Sequence Determinants of Predicted Binding to an Actinomycete SRPBCC Domain-Containing Protein

The target is an SRPBCC domain-containing protein from Actinomycetes; the binder is an 80-residue minibinder.

Target sequence: MTGITADGIEIDRFFEASPAEVFEAWTTPQHFARWFGGNTIEVPLDQLDFAPEIEGTWKATMVLPDGNTINWAGDFLEIVPNERFVFTLTDNPAEPQRAAVVVTLAPANEDGVDGTLIHFSQETPGFAPDQQAAALAGWQGFLDDLLPGQA
Starting binder sequence: MPASPFARLAREGGGFSIFGIVAYYKVKDDPEFDDLRELYEEAQRYAEEGDLEEAERLIREVMRRFIPIALKREEERRRR

Backbone model:
């Protein structure tokens, strides 16, 4: 169920791609930088530390069009290939909150098309309702770019 | 440290989150958001002229108008 709850945000979303393709888009640094960034937001690869490994941490720099940066950081808590991964995410690494993001992947069929249904959730402790709405809108924007077009 | 009212607003958490600013940047070229893009550009001109209070006021208005639109698009994705 896509929506806002007392504890956070949830997104159910169908992708016309295999679970392996969706998992790779999320866990491969070059792919992550492309969709976490975009045409107007840069995620420089030379400032990206995103190797989802046992006991791994991650960090990424977003460069906004006005030149300001957002410094993302977190930890990888669980990785089950093609099925599930859990990580933490904060935009204030000096005072990090340990809110978890959980992503699960399952084979699915929608309207006769085989693909993958993801279930995404993020804890939002201390968020006001409009901050939760912004987080939901933001993740939907990221997910719009998750899978690249093919040439 | 940030020169932009957007980055300051996001960092201070004053009713907007950094996800909202990022979401806006990822969709700002969509024609549905033309009015907001024009308002954002006006805010940037005020910021360039040193009127940071007016720039911030306009940016808060951009975000206030953007969030309901983004939620409506989400509802349309879930339409049965």
């Amino acid at each position: 169920m896509t929506g806002i709850t007392a504890d956070g945000i949830e997104i159910d979303r169908f992708f016309e791609a295999s679970p392996a393709e969706v998992f790779e888009a999320w866990t491969t640094p070059q792919h992550f930088a492309r969709w976490f960034g975009g045409n107007t937001i840069e995620v420089p690869l030379d400032q990206l530390d995103f190797a989802p490994e046992i006991e791994g941490t991650w960090k990424a720099t977003m460069v906004l069009p006005d030149g300001n940066t957002i410094n993302w950081a977190g930890d990888f808590l669980e990785i089950v290939p093609n099925e599930r991964f859990v990580f933490t995410l904060t935009d204030n690494p000096a005072e990090p909150q340990r809110a978890a993001v959980v992503v699960t992947l399952a084979p699915a069929n929608e309207d006769g098309v085989d693909g993958t249904l993801i279930h995404f959730s993020q804890e939002t402790p201390g968020f006001a309702p409009d901050q939760q709405a912004a987080a939901l809108a933001g993740w939907q924007g990221f997910l719009d770019d998750l899978l690249p077009g093919q040439a | 440290m940030p020169a932009s009212p957007f980055a300051r607003l996001a960092r201070e958490g004053g009713g907007f989150s950094i996800f909202g600013i990022v979401a806006y940047y990822k969709v700002k070229d969509d024609p549905e958001f033309d009015d907001l893009r024009e308002l954002y550009e006006e805010a940037q001109r005020y910021a360039e002229e040193g009127d940071l209070e007016e720039a911030e006021r306009l940016i808060r208005e951009v975000m206030r108008r953007f969030i309901p639109i983004a939620l409506k698009r989400e509802e349309e994705r879930r339409r049965r």

The target site combines three surfaces. Its helical part runs from Asp130 to Asp145 and mixes small residues (Ala133, Ala134, Ala135, Ala137, Gly138) with Trp139, Phe142 and the acidic Asp144 and Asp145. Strands contribute Met62, Leu64, Thr69, Ile70, Trp72 and Leu89, along with Arg13. Loops add Gly37, Ile41, Pro65, Asp66, Asp91 and Asn92. The site is therefore greasy in the middle, with acidic groups around it.

Structures and binding effects alike are computed, not measured, and whether any of these designs binds in reality is unknown. The starting design is the first incumbent, and its placement on the target is not predicted with confidence.

1. With Phe16 to Tyr, the binder is expected to bind just as tightly, and the incumbent stays. Position 16 lies in a loop. Phe16 has no reliably placed contact, while Tyr16 only grazes the target's Gln131. The added hydroxyl is a small polar change, which may be why so little shifts.

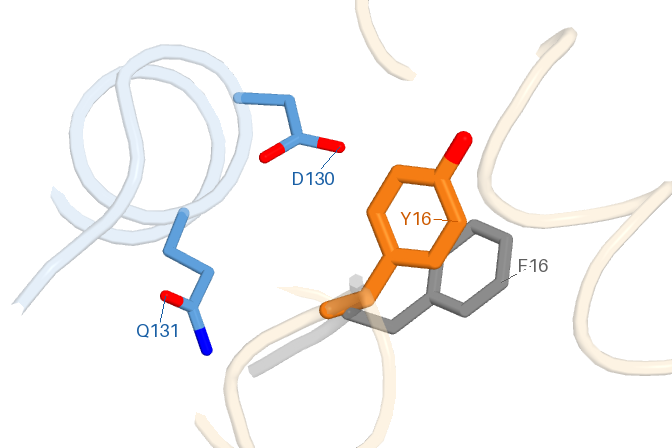
Phe16 to Tyr near target residues Asp130 and Gln131, with the old side chain in gray, the new one in orange and the target in blue. Only one of the repeated predictions is pictured each time, with dashes for its possible hydrogen bonds; the text follows the consensus of the predictions, so the two can differ.

2. With Arg11 to His introduced, the predicted affinity of the binder for the target holds steady, so Arg11 is retained. This residue sits in the binder's first helix. Arg11 is not confidently placed; His11 lies only lightly against the target's Asp91 and Asn92. The contacts give no firm basis for preferring either side chain.

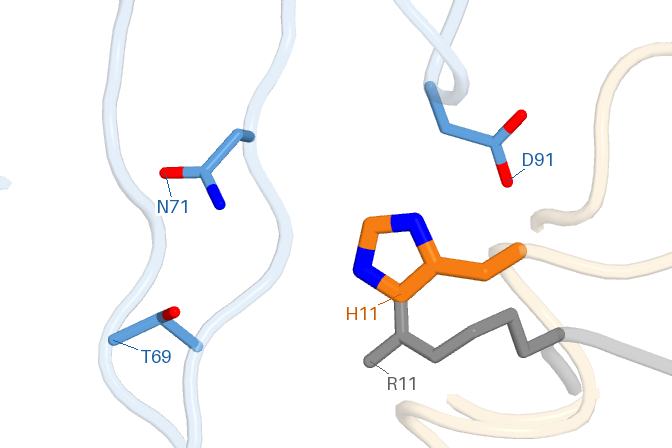
Arg11 to His, shown with target residues Thr69, Asn71 and Asp91.

3. Predicted affinity after Ala23 to Ile stands below that of the incumbent, which is unchanged. Ala23 is in the second helix. Neither side chain has a dependable contact, so the model does not show what goes wrong; the larger side chain may simply be hard to accommodate.

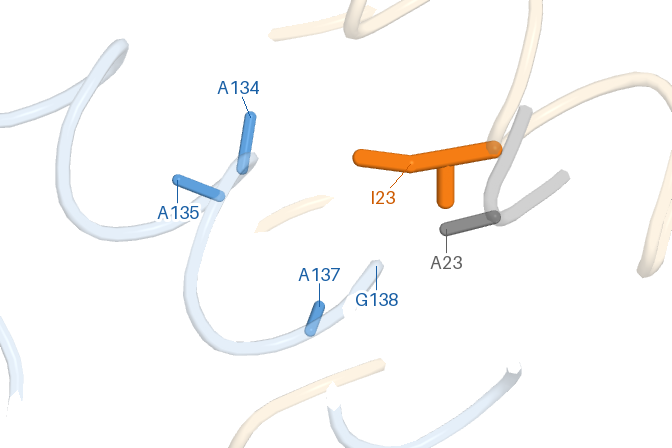
Ala23 to Ile, shown with target residues Ala134, Ala135, Ala137 and Gly138.

4. All told, the Ser4 to Thr mutant is predicted to bind the target no differently, and Ser4 stays. The position is in the loop before the first helix. No contact is resolved for either residue. The substitution keeps a hydroxyl and adds one methyl group, a modest change that plausibly has a modest effect.

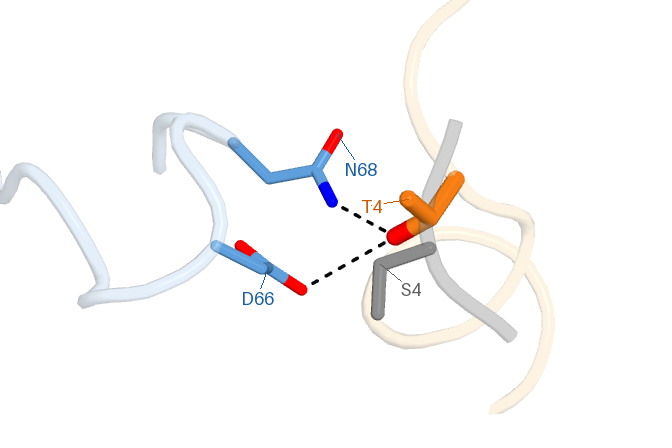
Ser4 to Thr, shown with target residues Asp66 and Asn68.

5. With Ala23 to Val, the binder is expected to bind less tightly, and the incumbent keeps Ala23. Valine is smaller than the isoleucine of mutant 3 but still bulkier than alanine. No reliable contact appears before or after, so added size is a possible reason rather than an observed one.

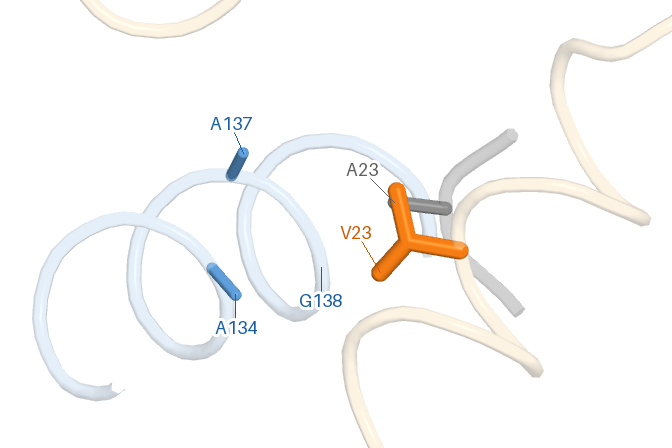
Ala23 to Val, shown with target residues Ala134, Ala137 and Gly138.

6. With Ala23 to Arg introduced, the predicted affinity falls, and Ala23 is kept again. Arginine is long and positively charged, yet it gains no confidently placed partner on the target. Ile, Val and Arg differ in polarity but all exceed alanine in size, which makes bulk the simplest shared explanation.

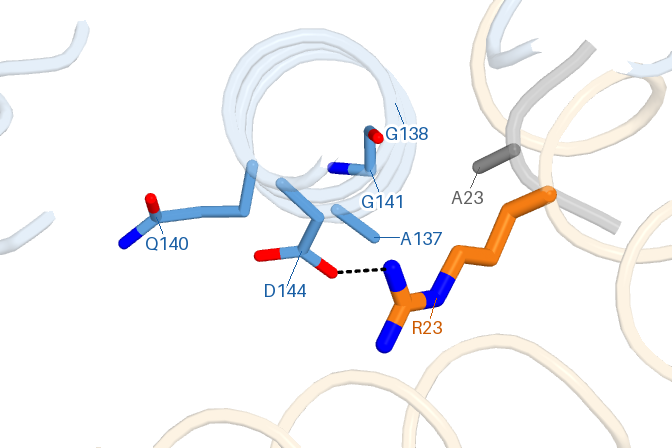
Ala23 to Arg, shown with target residues Ala137, Gly138, Gln140, Gly141 and Asp144.

7. Predicted affinity after Gly13 to Asn stands level with that of the incumbent, which remains in place. Gly13 is in the first helix. Neither glycine nor asparagine has a trustworthy contact with the target, so the model offers no interface reason for the result.

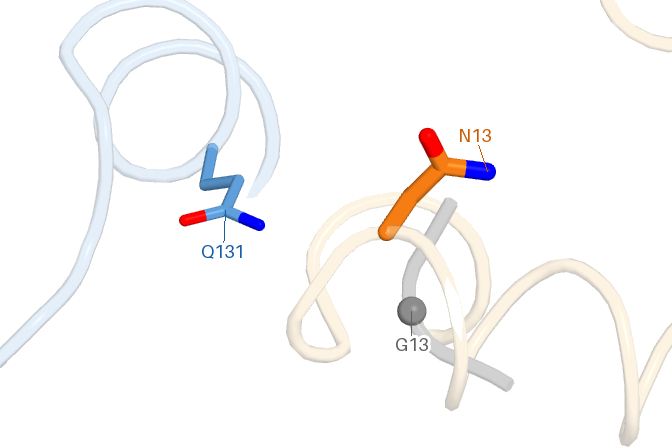
Gly13 to Asn, shown with target residue Gln131.

8. All told, the Tyr25 to Ser mutant is predicted to bind the target more weakly, and Tyr25 is retained. This residue is in the second helix. No contact is placed with confidence in either version. Serine is much smaller than tyrosine and has no ring, so lost reach and surface may be the cause.

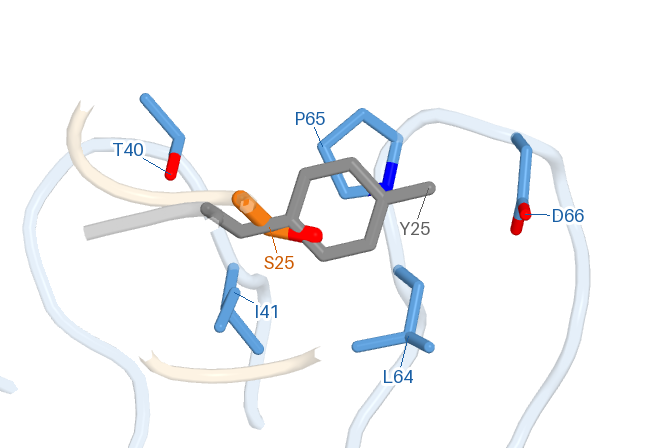
Tyr25 to Ser, shown with target residues Thr40, Ile41, Leu64, Pro65 and Asp66.

9. With Glu74 to Arg, the binder is expected to bind far more tightly, and this mutant becomes the incumbent. Position 74 is in the fourth helix. Glu74 has no reliable contact; Arg74 forms a salt bridge with the target's Asp144 and lies along Gln140, although it also sits near the like-charged Arg13. Replacing a negative charge with a positive one beside an aspartate is the likely benefit.

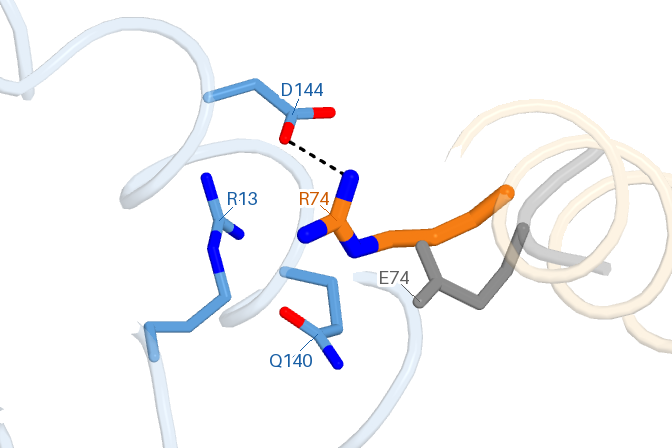
Glu74 to Arg near target residues Arg13, Gln140 and Asp144, with the old binder laid onto the new pose.

10. With Tyr25 to Gln introduced, the predicted affinity rises, and the substitution is carried forward alongside Arg74. Tyr25 makes a backbone hydrogen bond to the target's Thr40 and packs against Ile41, Leu64 and Pro65. Gln25 preserves all of this and adds a hydrogen bond to Asp66. Elsewhere, the binder's Gln44 now rests against Asp66, while Ile18 loses Trp72. A polar side chain long enough to reach an acidic neighbor plausibly helps here.

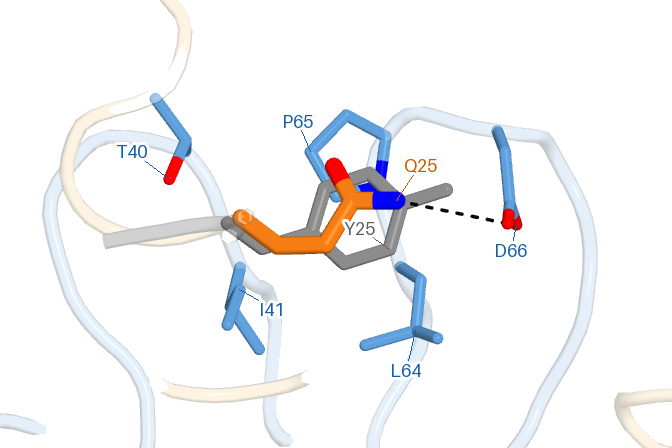
Tyr25 to Gln, shown with target residues Thr40, Ile41, Leu64, Pro65 and Asp66.

11. Predicted affinity after Phe16 to Gly stands far below that of the incumbent, which keeps Phe16. In the incumbent, this loop residue makes a backbone hydrogen bond to the target's Gln131; for Gly16 no contact is dependable. Glycine could in principle make the same backbone bond, so that contact alone does not explain the drop. Losing the whole aromatic side chain may matter.

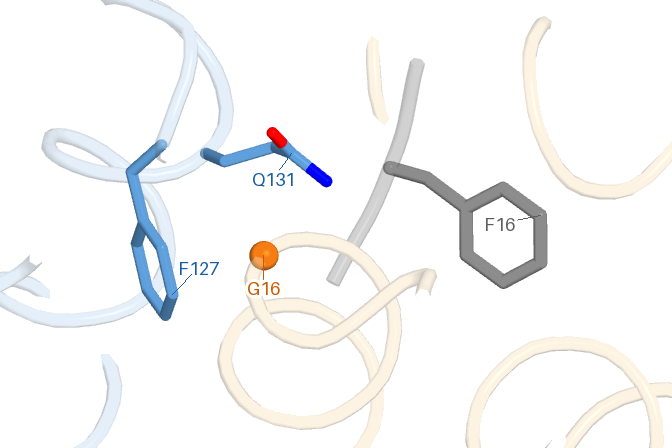
Phe16 to Gly near target residues Phe127 and Gln131, with the variant laid onto the earlier design's pose.

12. All told, the Tyr40 to His mutant is predicted to bind the target far more weakly, and Tyr40 stays. From the third helix, Tyr40 hydrogen-bonds to the target's Asp66. His40 has no confidently placed contact. Loss of that polar link probably contributes, though one hydrogen bond may not account for so large a fall.

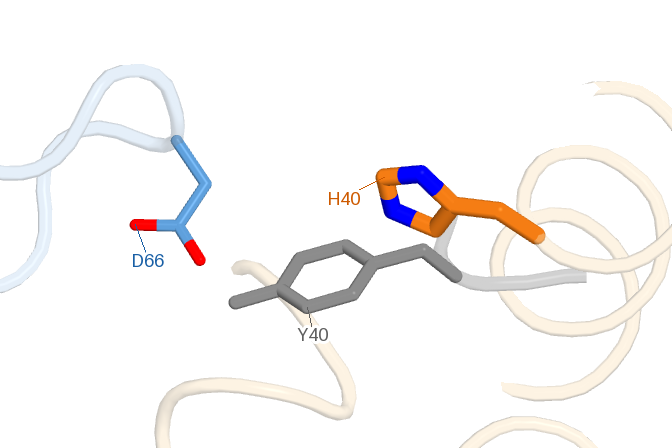
Tyr40 to His, shown with target residue Asp66.

13. With Phe19 to Leu, the binder is expected to bind far less tightly, and Phe19 is retained. This second-helix residue packs against the target's Trp72, Leu89, Gln122, Ala135 and Trp139. Leu19 has no reliable contacts. Leucine is still greasy, but it is smaller and lacks the aromatic ring, a likely handicap between two tryptophans.

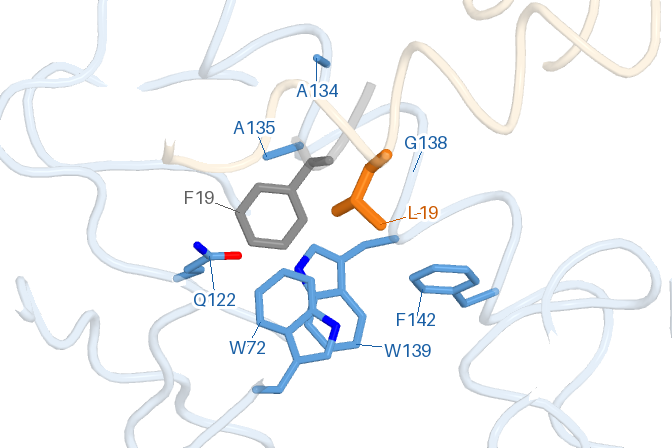
Phe19 to Leu, shown with target residues Trp72, Gln122, Ala134, Ala135, Gly138, Trp139 and Phe142.

14. With Val22 to Ile introduced, the predicted affinity rises, and the mutant becomes the incumbent, carrying Ile22, Gln25 and Arg74. Val22, in the second helix, packs against the target's Met62 and Phe142; Ile22 keeps both and adds Gly37, Ile41 and Ile70. The binder's Arg11 and Lys26 also gain hydrogen bonds to the backbone of Asp91 and Gly141, while Met1 loses Thr69. The extra greasy bulk probably fills this pocket better.

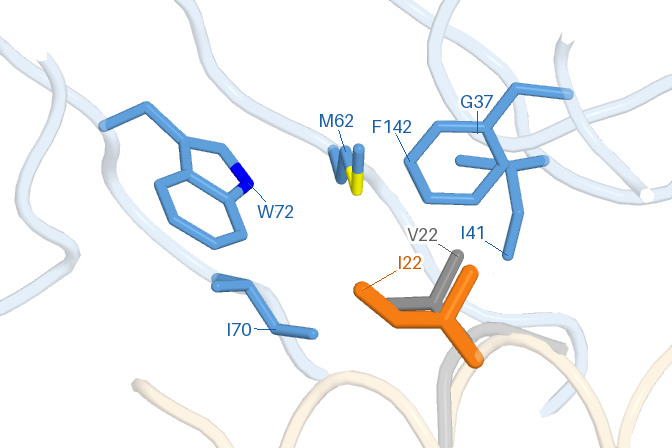
Val22 to Ile, shown with target residues Gly37, Ile41, Met62, Ile70, Trp72 and Phe142.

15. Predicted affinity after Gly15 to Leu stands far below that of the incumbent, and Gly15 is kept. This loop glycine only brushes the target's Asp130 and Gln131. Leu15 has no dependable contact. A bulky, greasy side chain is probably a poor fit beside these polar residues.

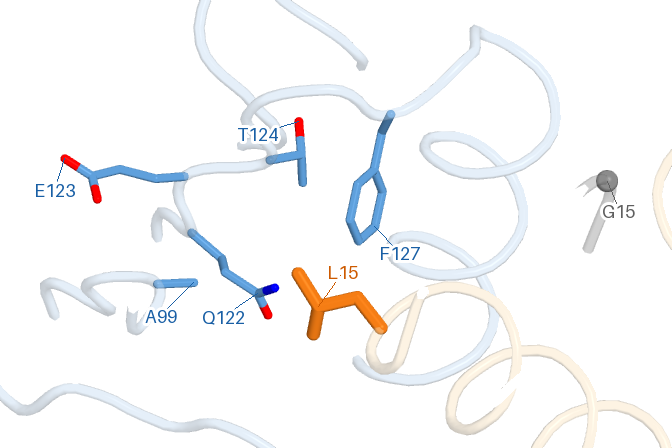
Gly15 to Leu near target residues Ala99, Gln122, Glu123, Thr124 and Phe127, with the variant laid onto the earlier design's pose.

16. All told, the Met63 to Trp mutant is predicted to bind the target more weakly, and the incumbent stands. Met63, in the fourth helix, has no steady contact; Trp63 packs against the target's Gln131 and Ala134. In exchange, Arg11 loses its hydrogen bond to Asp91, Phe16 its backbone bond to Gln131, and Leu71 its packing on Ala133. The large ring may gain local contact at the expense of its neighbors.

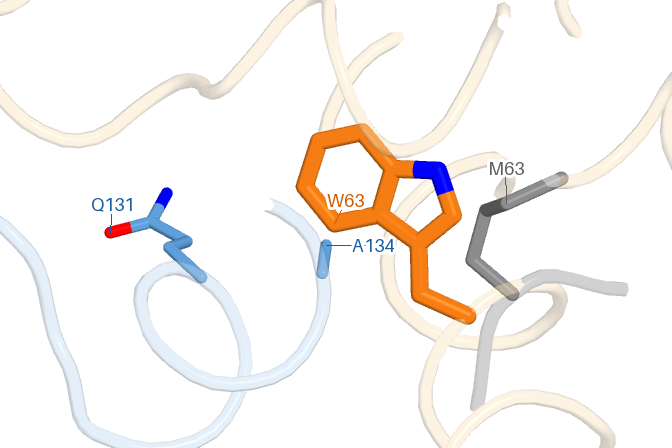
Met63 to Trp, shown with target residues Gln131 and Ala134.

The best design overall is mutant 14, which combines Glu74 to Arg, Tyr25 to Gln and Val22 to Ile. It is predicted to bind far more tightly than the starting design, with a confidently placed interface.

Final binder sequence: MPASPFARLAREGGGFSIFGIIAYQKVKDDPEFDDLRELYEEAQRYAEEGDLEEAERLIREVMRRFIPIALKRREERRRR

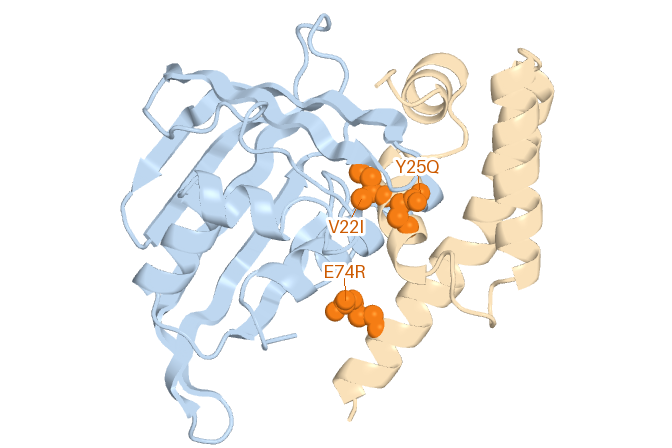
The whole final complex, with the target in pale blue, the binder in pale orange and the side chains that differ from the start as orange spheres.

What this target wants from a binder

The predictions favor a greasy second helix set into the middle of the site. Position 19 calls for a large aromatic: Phe19 meets the target's Trp72, Ala135, Trp139 and Phe142, and leucine is a poor substitute. Position 22 favors isoleucine over valine, filling the space among Gly37, Ile41, Met62, Ile70 and Phe142. Position 25 favors glutamine, with serine disfavored, though the two were tried in different backgrounds.

Around this core, positive charge suits the acidic residues when it is well placed. Arg74 pairs with Asp144, Lys26 with Asp145 and Arg11 with Asp91, but only position 74 has strong support from substitution; histidine at position 11 made little difference in the starting design. Tyr40 is also worth keeping, although its link to Asp66 is not resolved in the final interface.

What to avoid is mainly misplaced bulk. Position 23 favors alanine over Ile, Val and Arg, and position 15 favors glycine over leucine. Position 16 appears to tolerate Phe or Tyr but not glycine. Tryptophan at position 63 is a caution that new contacts need not pay for those they displace.